Scientist: The target is a carboxymuconolactone decarboxylase-like domain-containing protein from Actinomycetes.

Target sequence: MRSPEDVERGRARFAEIMSFPAPTSDVPFVRDGVVASVFGDLWTRDGLSDRDRRLISITCACQSAVPGAIEQHLRAALGSGDLSMAELQEFLLHFAYYAGWPRASQVHQILTALAAELGPETEAPA

Starting binder: SWMERMMKMFEEYYEELKEKAERGELDEDERGFLEIASEEGYSKEDLFVLYIVWFSGAGRALVQ

Backbone model:
């Protein structure tokens, strides 16, 4: 069982990375695993920036073809400012060459819908 | 709200996954997710987080 300090660090990082508050959970897989270990430990390590780690996670989500995983990782990247829409379009082109155009087409549809949902104000550079 | 839409998207995905299971069409990742998500004790918010984290790979790495 992870310490309250570990869980609190994980909750802070989860909110920063995923752009919504982590659930308050007593379930060990969520509290100790997802919140404390993934976000509190992994995403808090030196060696790669948040931006670089996001590109890895986004790639894995895109390969899964699960729409909700794809959308939320993309939304969080945009909302945090770590990646711009232009950068995600470049990612999508790169992903298409390595993962294939059918998989990339799914991601493109999700990214396009997300851009429409967020509107020009969200896409504008800060 | 986008969260309500995402929750609805998850609920629809979960029902489709159960139908795939009935047809014997689940891959290993889908079966693992369905087994975890079917356990008692998870709130709706917990399941949504699992839905996002499992298929990006991080959740599967935590199964011990």
């Amino acid at each position: 069982m992870r310490s309250p300090e570990d869980v609190e660090r994980g909750r802070a990082r989860f909110a920063e990375i995923m752009s919504f508050p982590a659930p308050t959970s007593d379930v060990p897989f969520v509290r100790d695993g997802v919140v404390a270990s993934v976000f509190g430990d992994l995403w808090t390590r030196d060696g790669l920036s948040d931006r670089d780690r996001r590109l890895i996670s986004i790639t894995c989500a895109c390969q899964s073809a699960v729409p909700g995983a794809i959308e939320q990782h993309l939304r969080a990247a945009l909302g945090s400012g770590d990646l711009s829409m232009a950068e995600l379009q470049e990612f999508l082109l790169h992903f298409a060459y390595y993962a294939g155009w059918p998989r990339a087409s799914q991601v493109h549809q999700i990214l396009t819908a997300l851009a429409a949902e967020l509107g020009p104000e969200t896409e504008a550079p800060a | 709200s986008w969260m309500e839409r995402m929750m609805k998207m998850f609920e629809e995905y979960y029902e489709e996954l159960k139908e795939k299971a009935e047809r014997g069409e689940l891959d290993e990742d889908e079966r693992g997710f369905l087994e975890i998500a079917s356990e008692e004790g998870y709130s709706k918010e917990d399941l949504f987080v699992l839905y996002i984290v499992w298929f990006s790979g991080a959740g599967r790495a935590l199964v011990q």

All structures and binding effects here are computed, and experiments might show something different.

The first step puts glutamine in place of Glu45, alanine in place of Val49 and tyrosine in place of Ile52, all in the binder's third helix. What happens?

Colleague: Predicted binding is greatly reduced, and the complex cannot be placed reliably. In the starting design, Val49 rests against the target's Phe14, Phe20 and Pro23, Ile52 meets its Phe20 and Gln72, and Glu45 only grazes its Pro23. Alanine may leave a gap and tyrosine may crowd the site, but their effects cannot be separated. The start remains the reference.

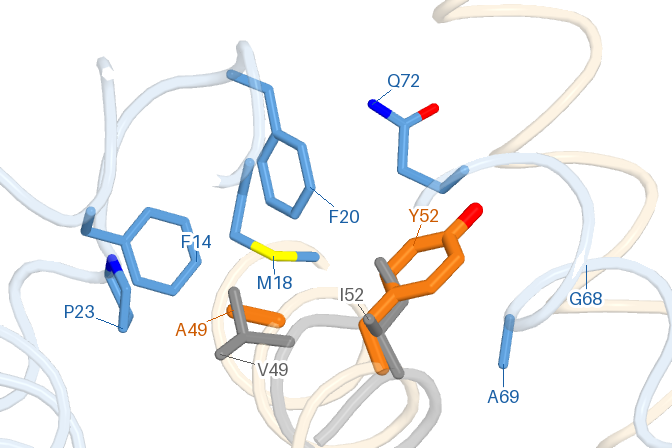
Tyrosine in place of Ile52 and alanine in place of Val49 near the target's Phe14, Phe20, Pro23 and Gln72, with old side chains gray, new ones orange and target residues blue. These views use one predicted model apiece and draw its polar contacts as dashes; a bond that most other predictions lack is treated as absent in the text.

Scientist: What about arginine in place of Met6 in the first helix, with threonine in place of Phe48 and alanine in place of Tyr51 in the third?

Colleague: That is expected to hurt badly, again leaving no trustworthy arrangement. Met6 lies against the target's Gly68, Glu71 and Gln72, and Phe48 against its Phe20. Tyr51 covers the target's Val66 and Gly68 and hydrogen-bonds to the Gly68 backbone. Losing aromatic surface while adding charge could explain it, though no single substitution can be blamed.

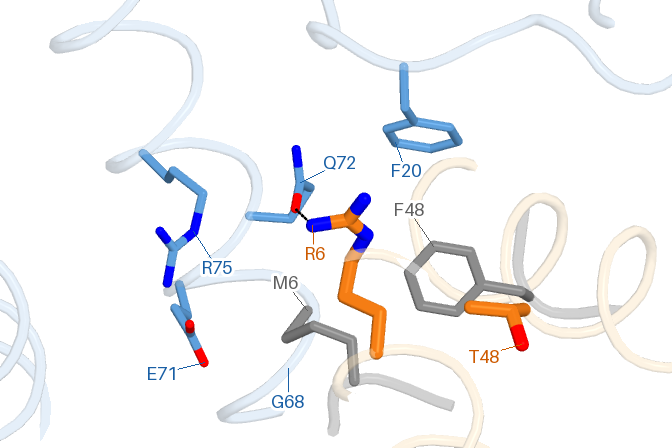
Arginine in place of Met6 and threonine in place of Phe48, near the target's Phe20, Gly68, Glu71 and Gln72.

Scientist: And glutamine in place of Glu45 alone?

Colleague: Predicted binding is essentially unchanged, so it is not kept. Either side chain just brushes the target's Pro23, and the charge seems unimportant. That points to positions 49 and 52, singly or together, as the trouble in the first step.

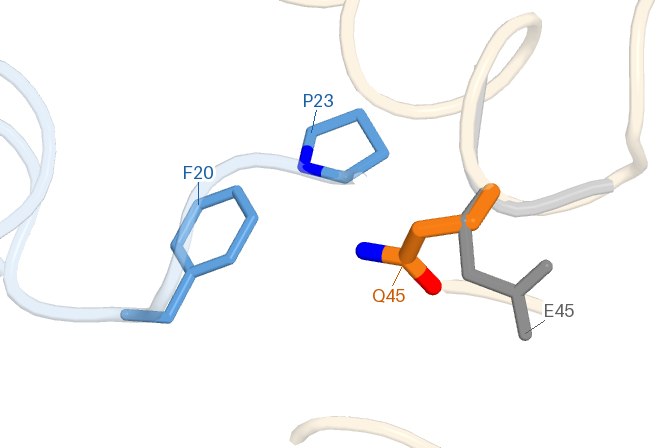
Glutamine in place of Glu45, beside the target's Phe20 and Pro23.

Scientist: How does phenylalanine in place of Arg5, in the first helix, fare?

Colleague: It is expected to hurt severely, and the binder's placement becomes uncertain. Arg5 forms salt bridges with the target's Glu71 and Glu117, despite the positive target residue Arg75 nearby. An uncharged ring cannot pair with those acids, which probably accounts for the loss.

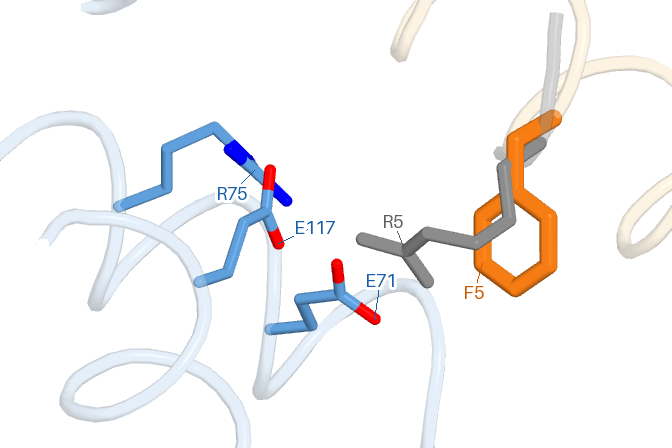
Phenylalanine in place of Arg5, with the target's Glu71, Arg75 and Glu117.

Scientist: Further along that helix, what does leucine in place of Tyr13 do?

Colleague: Predicted binding is sharply reduced, with no dependable model of the complex. Tyr13 leans on the target's Val66, in a loop. Leucine is hydrophobic too, but it may lack the reach or the flat face to cover that valine.

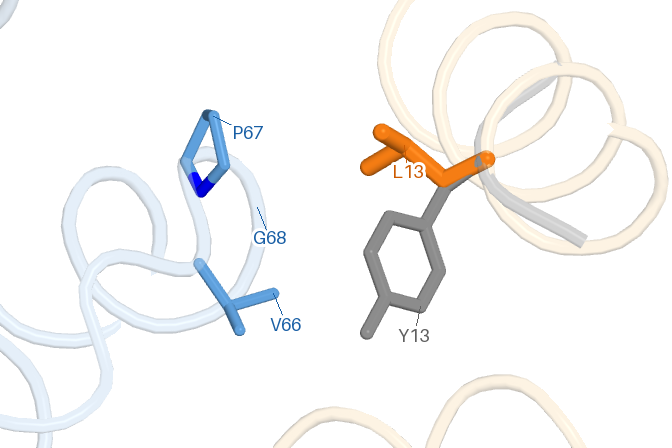
Leucine in place of Tyr13, near the target's Val66, Pro67 and Gly68.

Scientist: Next is threonine in place of Ser56, in the third helix.

Colleague: Predicted binding stays about level, and serine remains. Ser56 touches the target's Ala61 and His73 and hydrogen-bonds to the histidine, whereas threonine keeps only the Ala61 contact. An extra methyl group apparently fits, and the hydrogen bond looks dispensable.

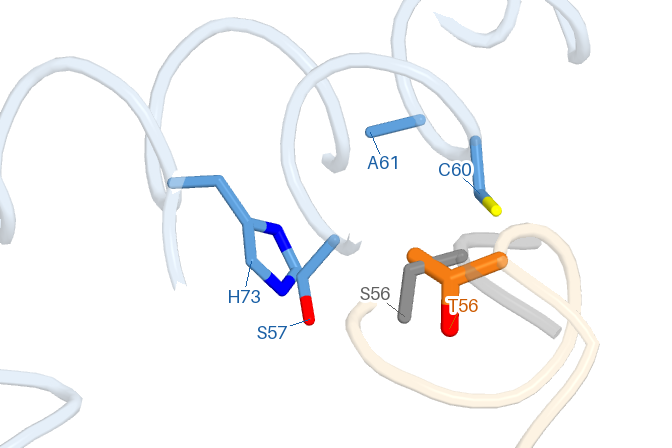
Threonine in place of Ser56, near the target's Ala61 and His73.

Scientist: What about glutamate in place of Met9, in the first helix?

Colleague: Predicted binding is improved, and this becomes the reference. Methionine rests on the target's Pro67, while glutamate gives that up and sits near the target's Glu71. Like charges ordinarily repel, so the contacts do not explain the gain.

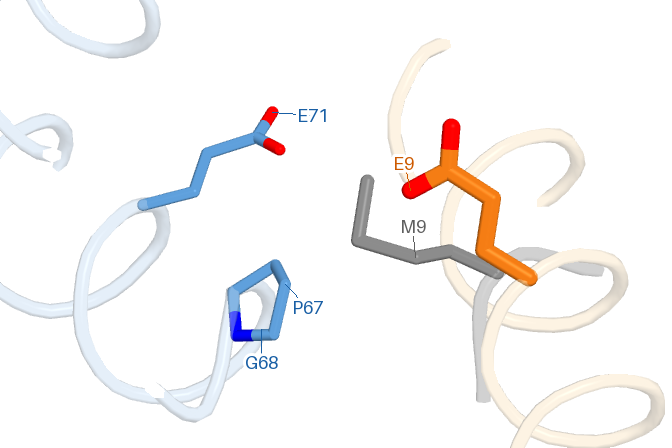
Glutamate in place of Met9, with the target's Pro67, Gly68 and Glu71.

Scientist: With Glu9 carried forward, how does alanine in place of Gly59 do in the fourth helix?

Colleague: It makes no real difference to predicted binding and is set aside. Glycine hardly reaches the target's Phe29, while alanine's methyl group settles against the ring. There is room for it, but the added contact brings no clear benefit here.

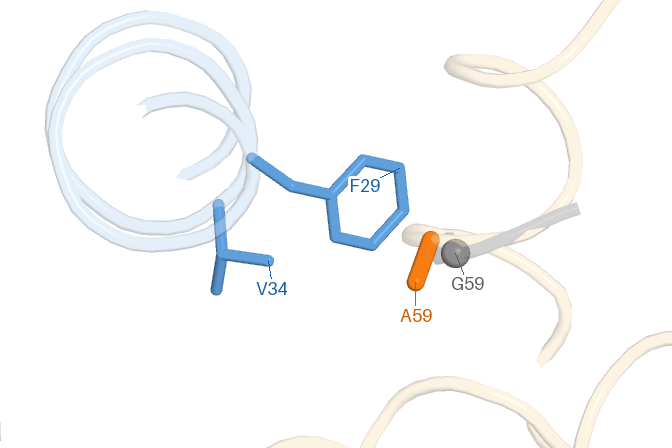
Alanine in place of Gly59, near the target's Phe29 and Val34.

Scientist: Now take methionine in place of Phe48 and leucine in place of Phe55 in the third helix, plus lysine in place of Leu62 in the fourth.

Colleague: Together they are expected to hurt a great deal. Position 48 loses the target's Phe20, and position 55 moves from the target's Val66 to its Val34 and Val38. Leu62 fits among the target's Phe29, Gly33, Val34 and Val38, where lysine finds no lasting contact. Elsewhere, the binder's Trp2 and Val53 gain contacts while Met3 and Ser56 lose theirs, suggesting a shifted binder. Lysine's charge suits that oily patch poorly, but any of the substitutions could contribute.

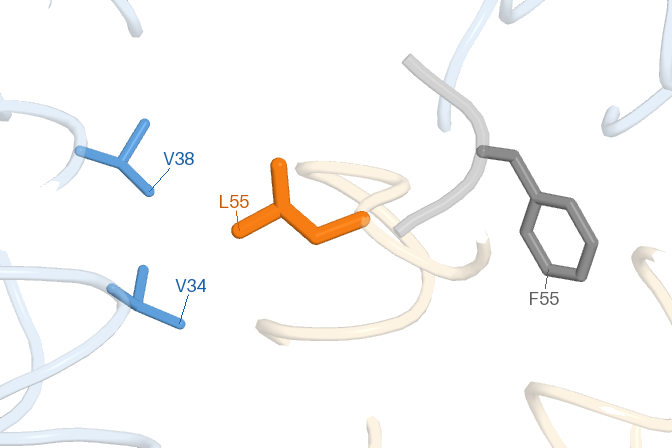
Leucine in place of Phe55 near the target's Val34 and Val38, with the old binder laid onto the new pose.

Scientist: Back in the first helix, what comes of phenylalanine in place of Met6?

Colleague: Predicted binding is heavily reduced. The ring keeps methionine's contacts with the target's Gly68 and Glu71 and adds its Gln72, while the binder's Ile52 and Phe55 also gain contacts. These changes do not explain the loss. Perhaps a rigid ring fits less comfortably than a flexible chain.

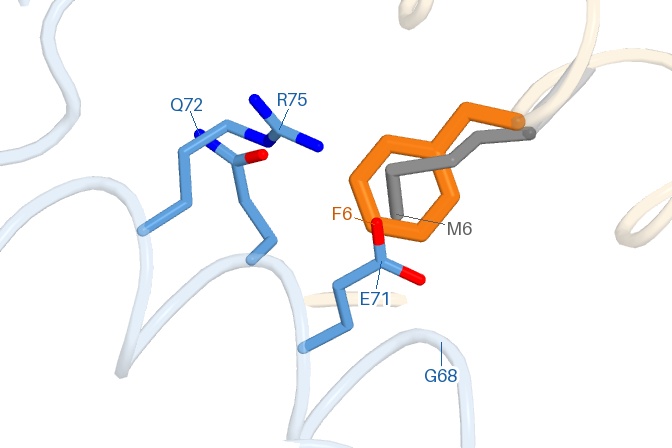
Phenylalanine in place of Met6, with the target's Gly68, Glu71, Gln72 and Arg75.

Scientist: And histidine in place of Arg5?

Colleague: That is expected to hurt. The salt bridges to the target's Glu71 and Glu117 vanish, and histidine only skims Glu71. The binder's Glu9 is no longer close to that acid, but this does not compensate. Histidine is shorter and mostly uncharged, so, as with phenylalanine, a long positive side chain seems to be what is missing.

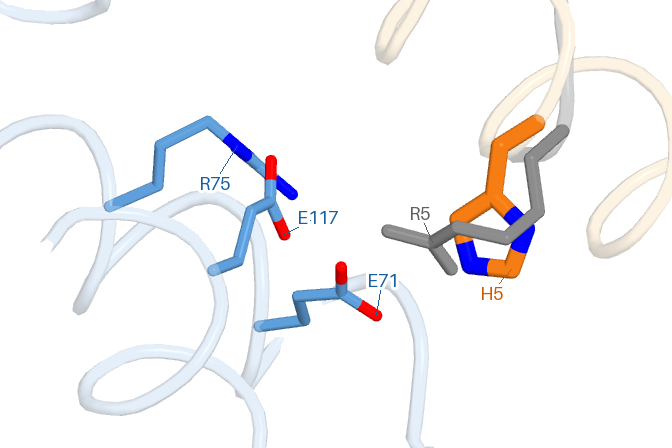
Histidine in place of Arg5, with the target's Glu71, Arg75 and Glu117.

Scientist: What about histidine in place of Glu9, along with phenylalanine in place of Asp46 and tyrosine in place of Ser56 in the third helix?

Colleague: Predicted binding is drastically reduced, and no convincing pose emerges. In the reference, Asp46 hydrogen-bonds to the target's Ser25 and touches its Val30. Phenylalanine cannot make that bond, and tyrosine may be too large beside the target's Ala61 and His73. With the earlier glutamate substitution also gone, the cause stays unresolved.

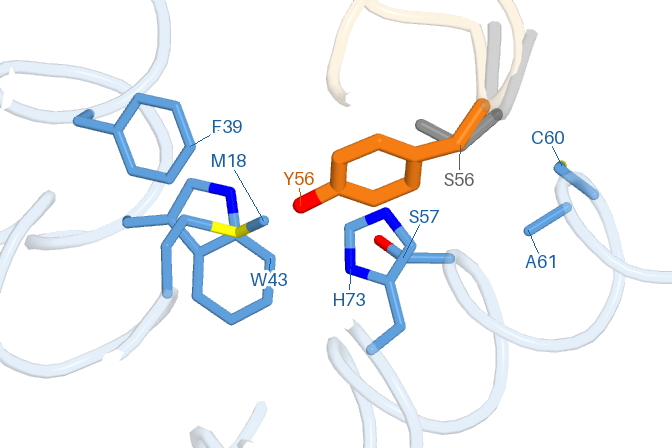
Tyrosine in place of Ser56, among the target's Met18, Phe39, Trp43, Ala61 and His73.

Scientist: Near the start of the first helix, how does arginine in place of Trp2 fare?

Colleague: It is expected to hurt. Tryptophan spreads across the target's Phe20, Gln72 and Arg75, and arginine keeps only Arg75, now facing a like charge. It does form a salt bridge with the target's Glu117, but the binder's Arg5 loses its own to that residue. Broad ring contact seems to be traded for a bridge the binder already had.

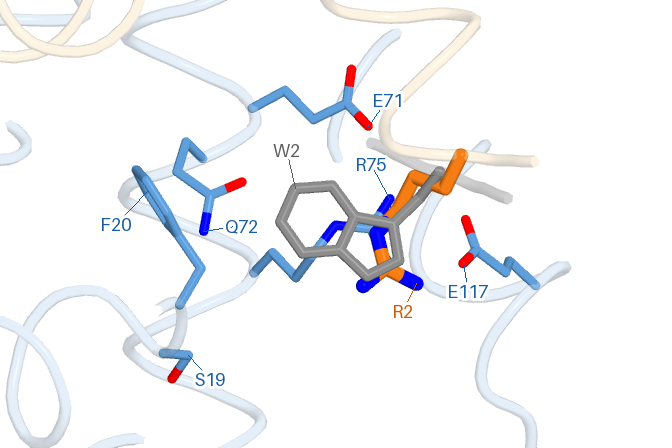
Arginine in place of Trp2, with the target's Phe20, Gln72, Arg75 and Glu117.

Scientist: Consider glutamine in place of Glu45, glutamate in place of Asp46 and proline in place of Tyr51, all in the third helix.

Colleague: Predicted binding is much reduced. Gln45 still just grazes the target's Pro23, and Glu46 keeps the hydrogen bond to its Ser25 while exchanging Val30 for Pro23. Proline loses tyrosine's hold on the target's Val66 and Gly68 and scarcely meets its Ala69. The binder's Ser56 also loses its hydrogen bond. Proline tends to disrupt helices, making it the likeliest cause, although it is not tested alone.

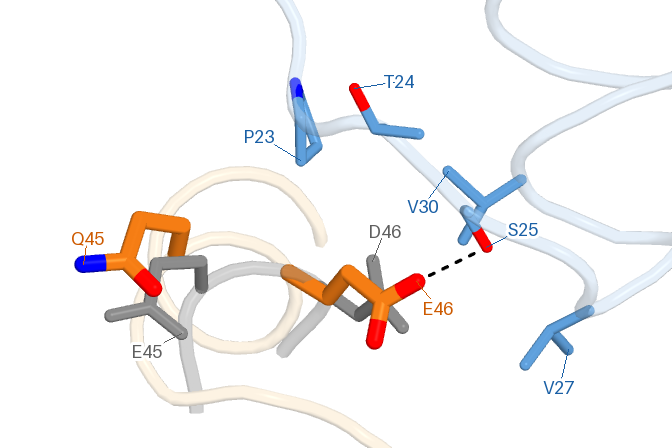
Glutamate in place of Asp46 and glutamine in place of Glu45, near the target's Pro23, Ser25 and Val30.

Scientist: In the loop before the third helix, what does phenylalanine in place of Tyr42 do?

Colleague: It is expected to help, and it joins Glu9 in the new reference. Both rings lie against the target's Val27 and Val30. The contacts are the same, so the reason is unclear, though dropping a polar hydroxyl may suit those nonpolar neighbors.

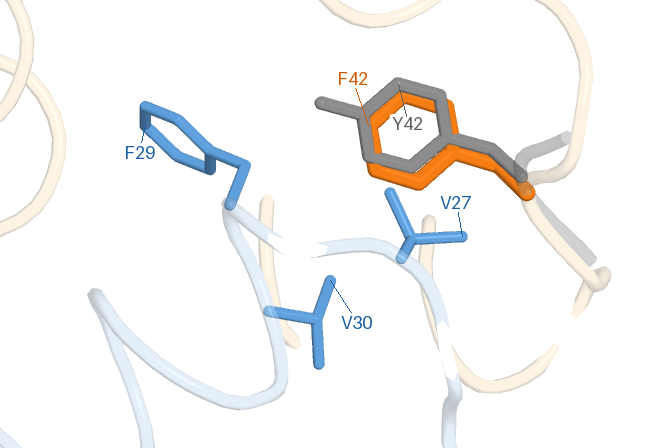
Phenylalanine in place of Tyr42, with the target's Val27, Phe29 and Val30.

Scientist: And leucine in place of Lys18, in the first helix?

Colleague: Predicted binding is about the same, so lysine stays. Neither residue makes a persistent contact with the target, and the added hydrophobic surface presumably has nothing there to meet.

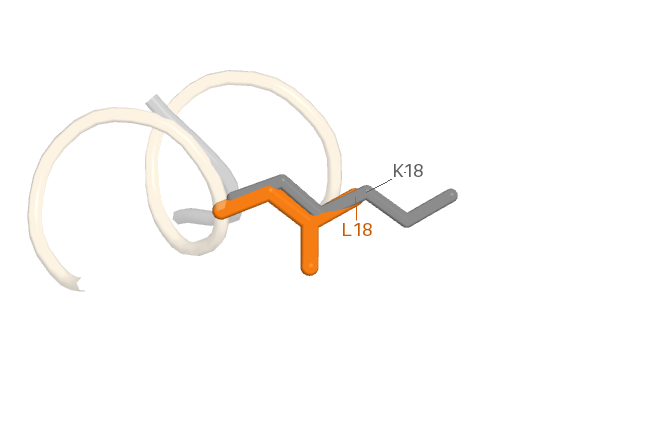
Leucine in place of Lys18, with no target residue close enough to be drawn.

Scientist: What happens with tyrosine in place of Phe42, leucine in place of Val53 in the third helix, and alanine in place of Gly59?

Colleague: Predicted binding is improved, and the whole set enters the reference. Restored Tyr42 keeps the target's Val27 and Val30. Position 53 switches from the target's Val34 to its Phe39, Ala59 sits against its Phe29, and the binder's Leu50 gains the target's Val30. Earlier, alanine alone was neutral and tyrosine trailed phenylalanine, so leucine's longer reach is a plausible source of the gain. It is not isolated, however, and the substitutions may cooperate.

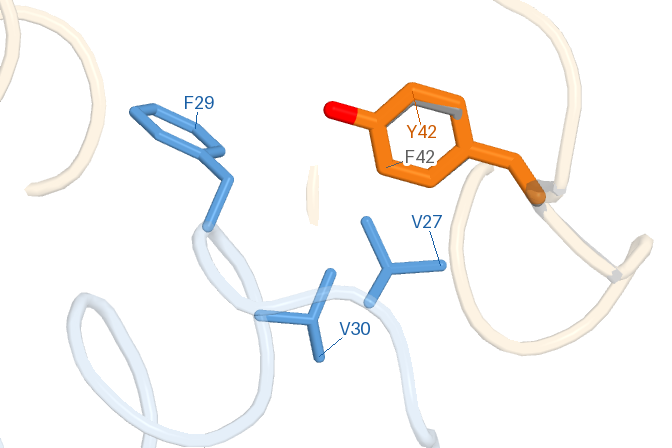
Tyrosine in place of Phe42, with the target's Val27, Phe29 and Val30.

Scientist: How about leucine in place of Tyr42?

Colleague: That is expected to hurt. Leucine keeps the target's Val27 but loses its Val30. Tyrosine and phenylalanine each span both valines, which suggests that the breadth of a ring matters here.

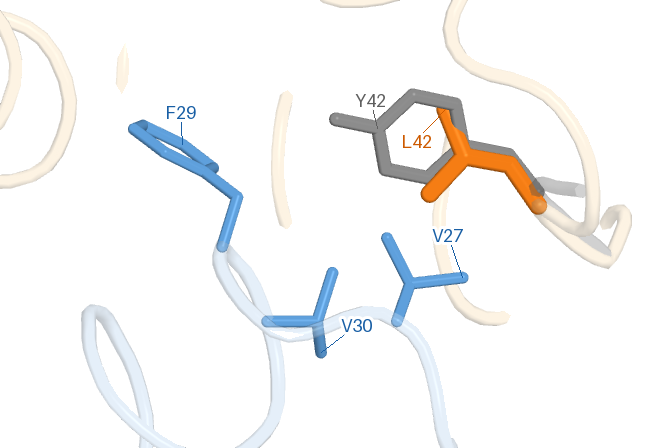
Leucine in place of Tyr42, with the target's Val27, Phe29 and Val30.

Scientist: And methionine in place of Ser56?

Colleague: Predicted binding is reduced by a wide margin. Methionine loses the target's Ala61 and His73 and finds no stable partner. The binder's Tyr13 and Phe55 leave the target's Val66, while its Trp54 moves onto the target's Ser64 and Val66. Since threonine is tolerated, excess bulk probably pushes the binder out of position.

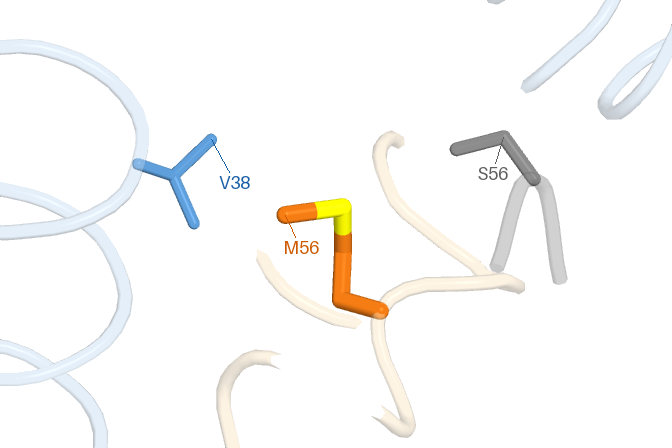
Methionine in place of Ser56, with the target's Val38 drawn and the old binder laid onto the new pose.

Scientist: Which design comes out best overall?

Colleague: The one with glutamate in place of Met9, leucine in place of Val53 and alanine in place of Gly59, with position 42 back at tyrosine. Its predicted binding is greatly improved over the start, and its interface is modelled with confidence.

Final binder: SWMERMMKEFEEYYEELKEKAERGELDEDERGFLEIASEEGYSKEDLFVLYILWFSGAARALVQ

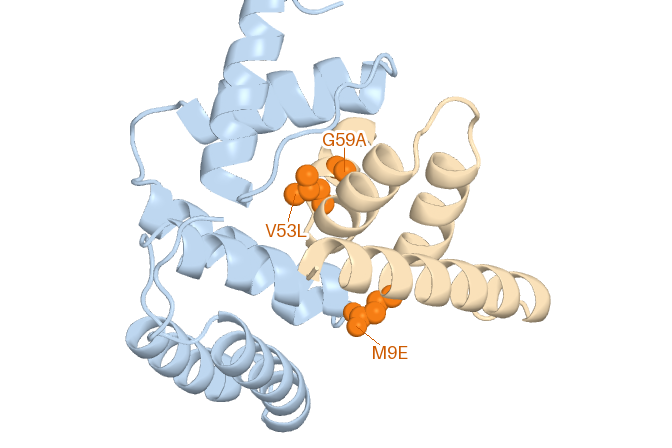
The whole final complex, with the target pale blue, the binder pale orange and side chains that differ from the start as orange spheres.

Scientist: So what does this target want from a binder?

Colleague: The predictions favor broad hydrophobic coverage with a well-placed positive charge. The binder's Trp2, Phe48, Val49 and Ile52 surround the target's Phe20, while Tyr13, Tyr51 and Phe55 cover its Val66. Leu50, Ala59, Leu62 and Val63 meet the target's Phe29, and Leu53 reaches its Phe39. Direct evidence is strongest for tryptophan at 2, tyrosine at 13, a ring at 42, and arginine at 5 facing the target's Glu71 and Glu117. Flexible methionine is preferred at 6, glutamate at 9 for unclear reasons, and small serine or threonine at 56.

The predictions argue against neutral rings at 5, phenylalanine at 6, arginine at 2, leucine at 13 or 42, and bulk at 56. Proline at 51 and lysine at 62 also look unfavorable, though that evidence comes only from combined substitutions.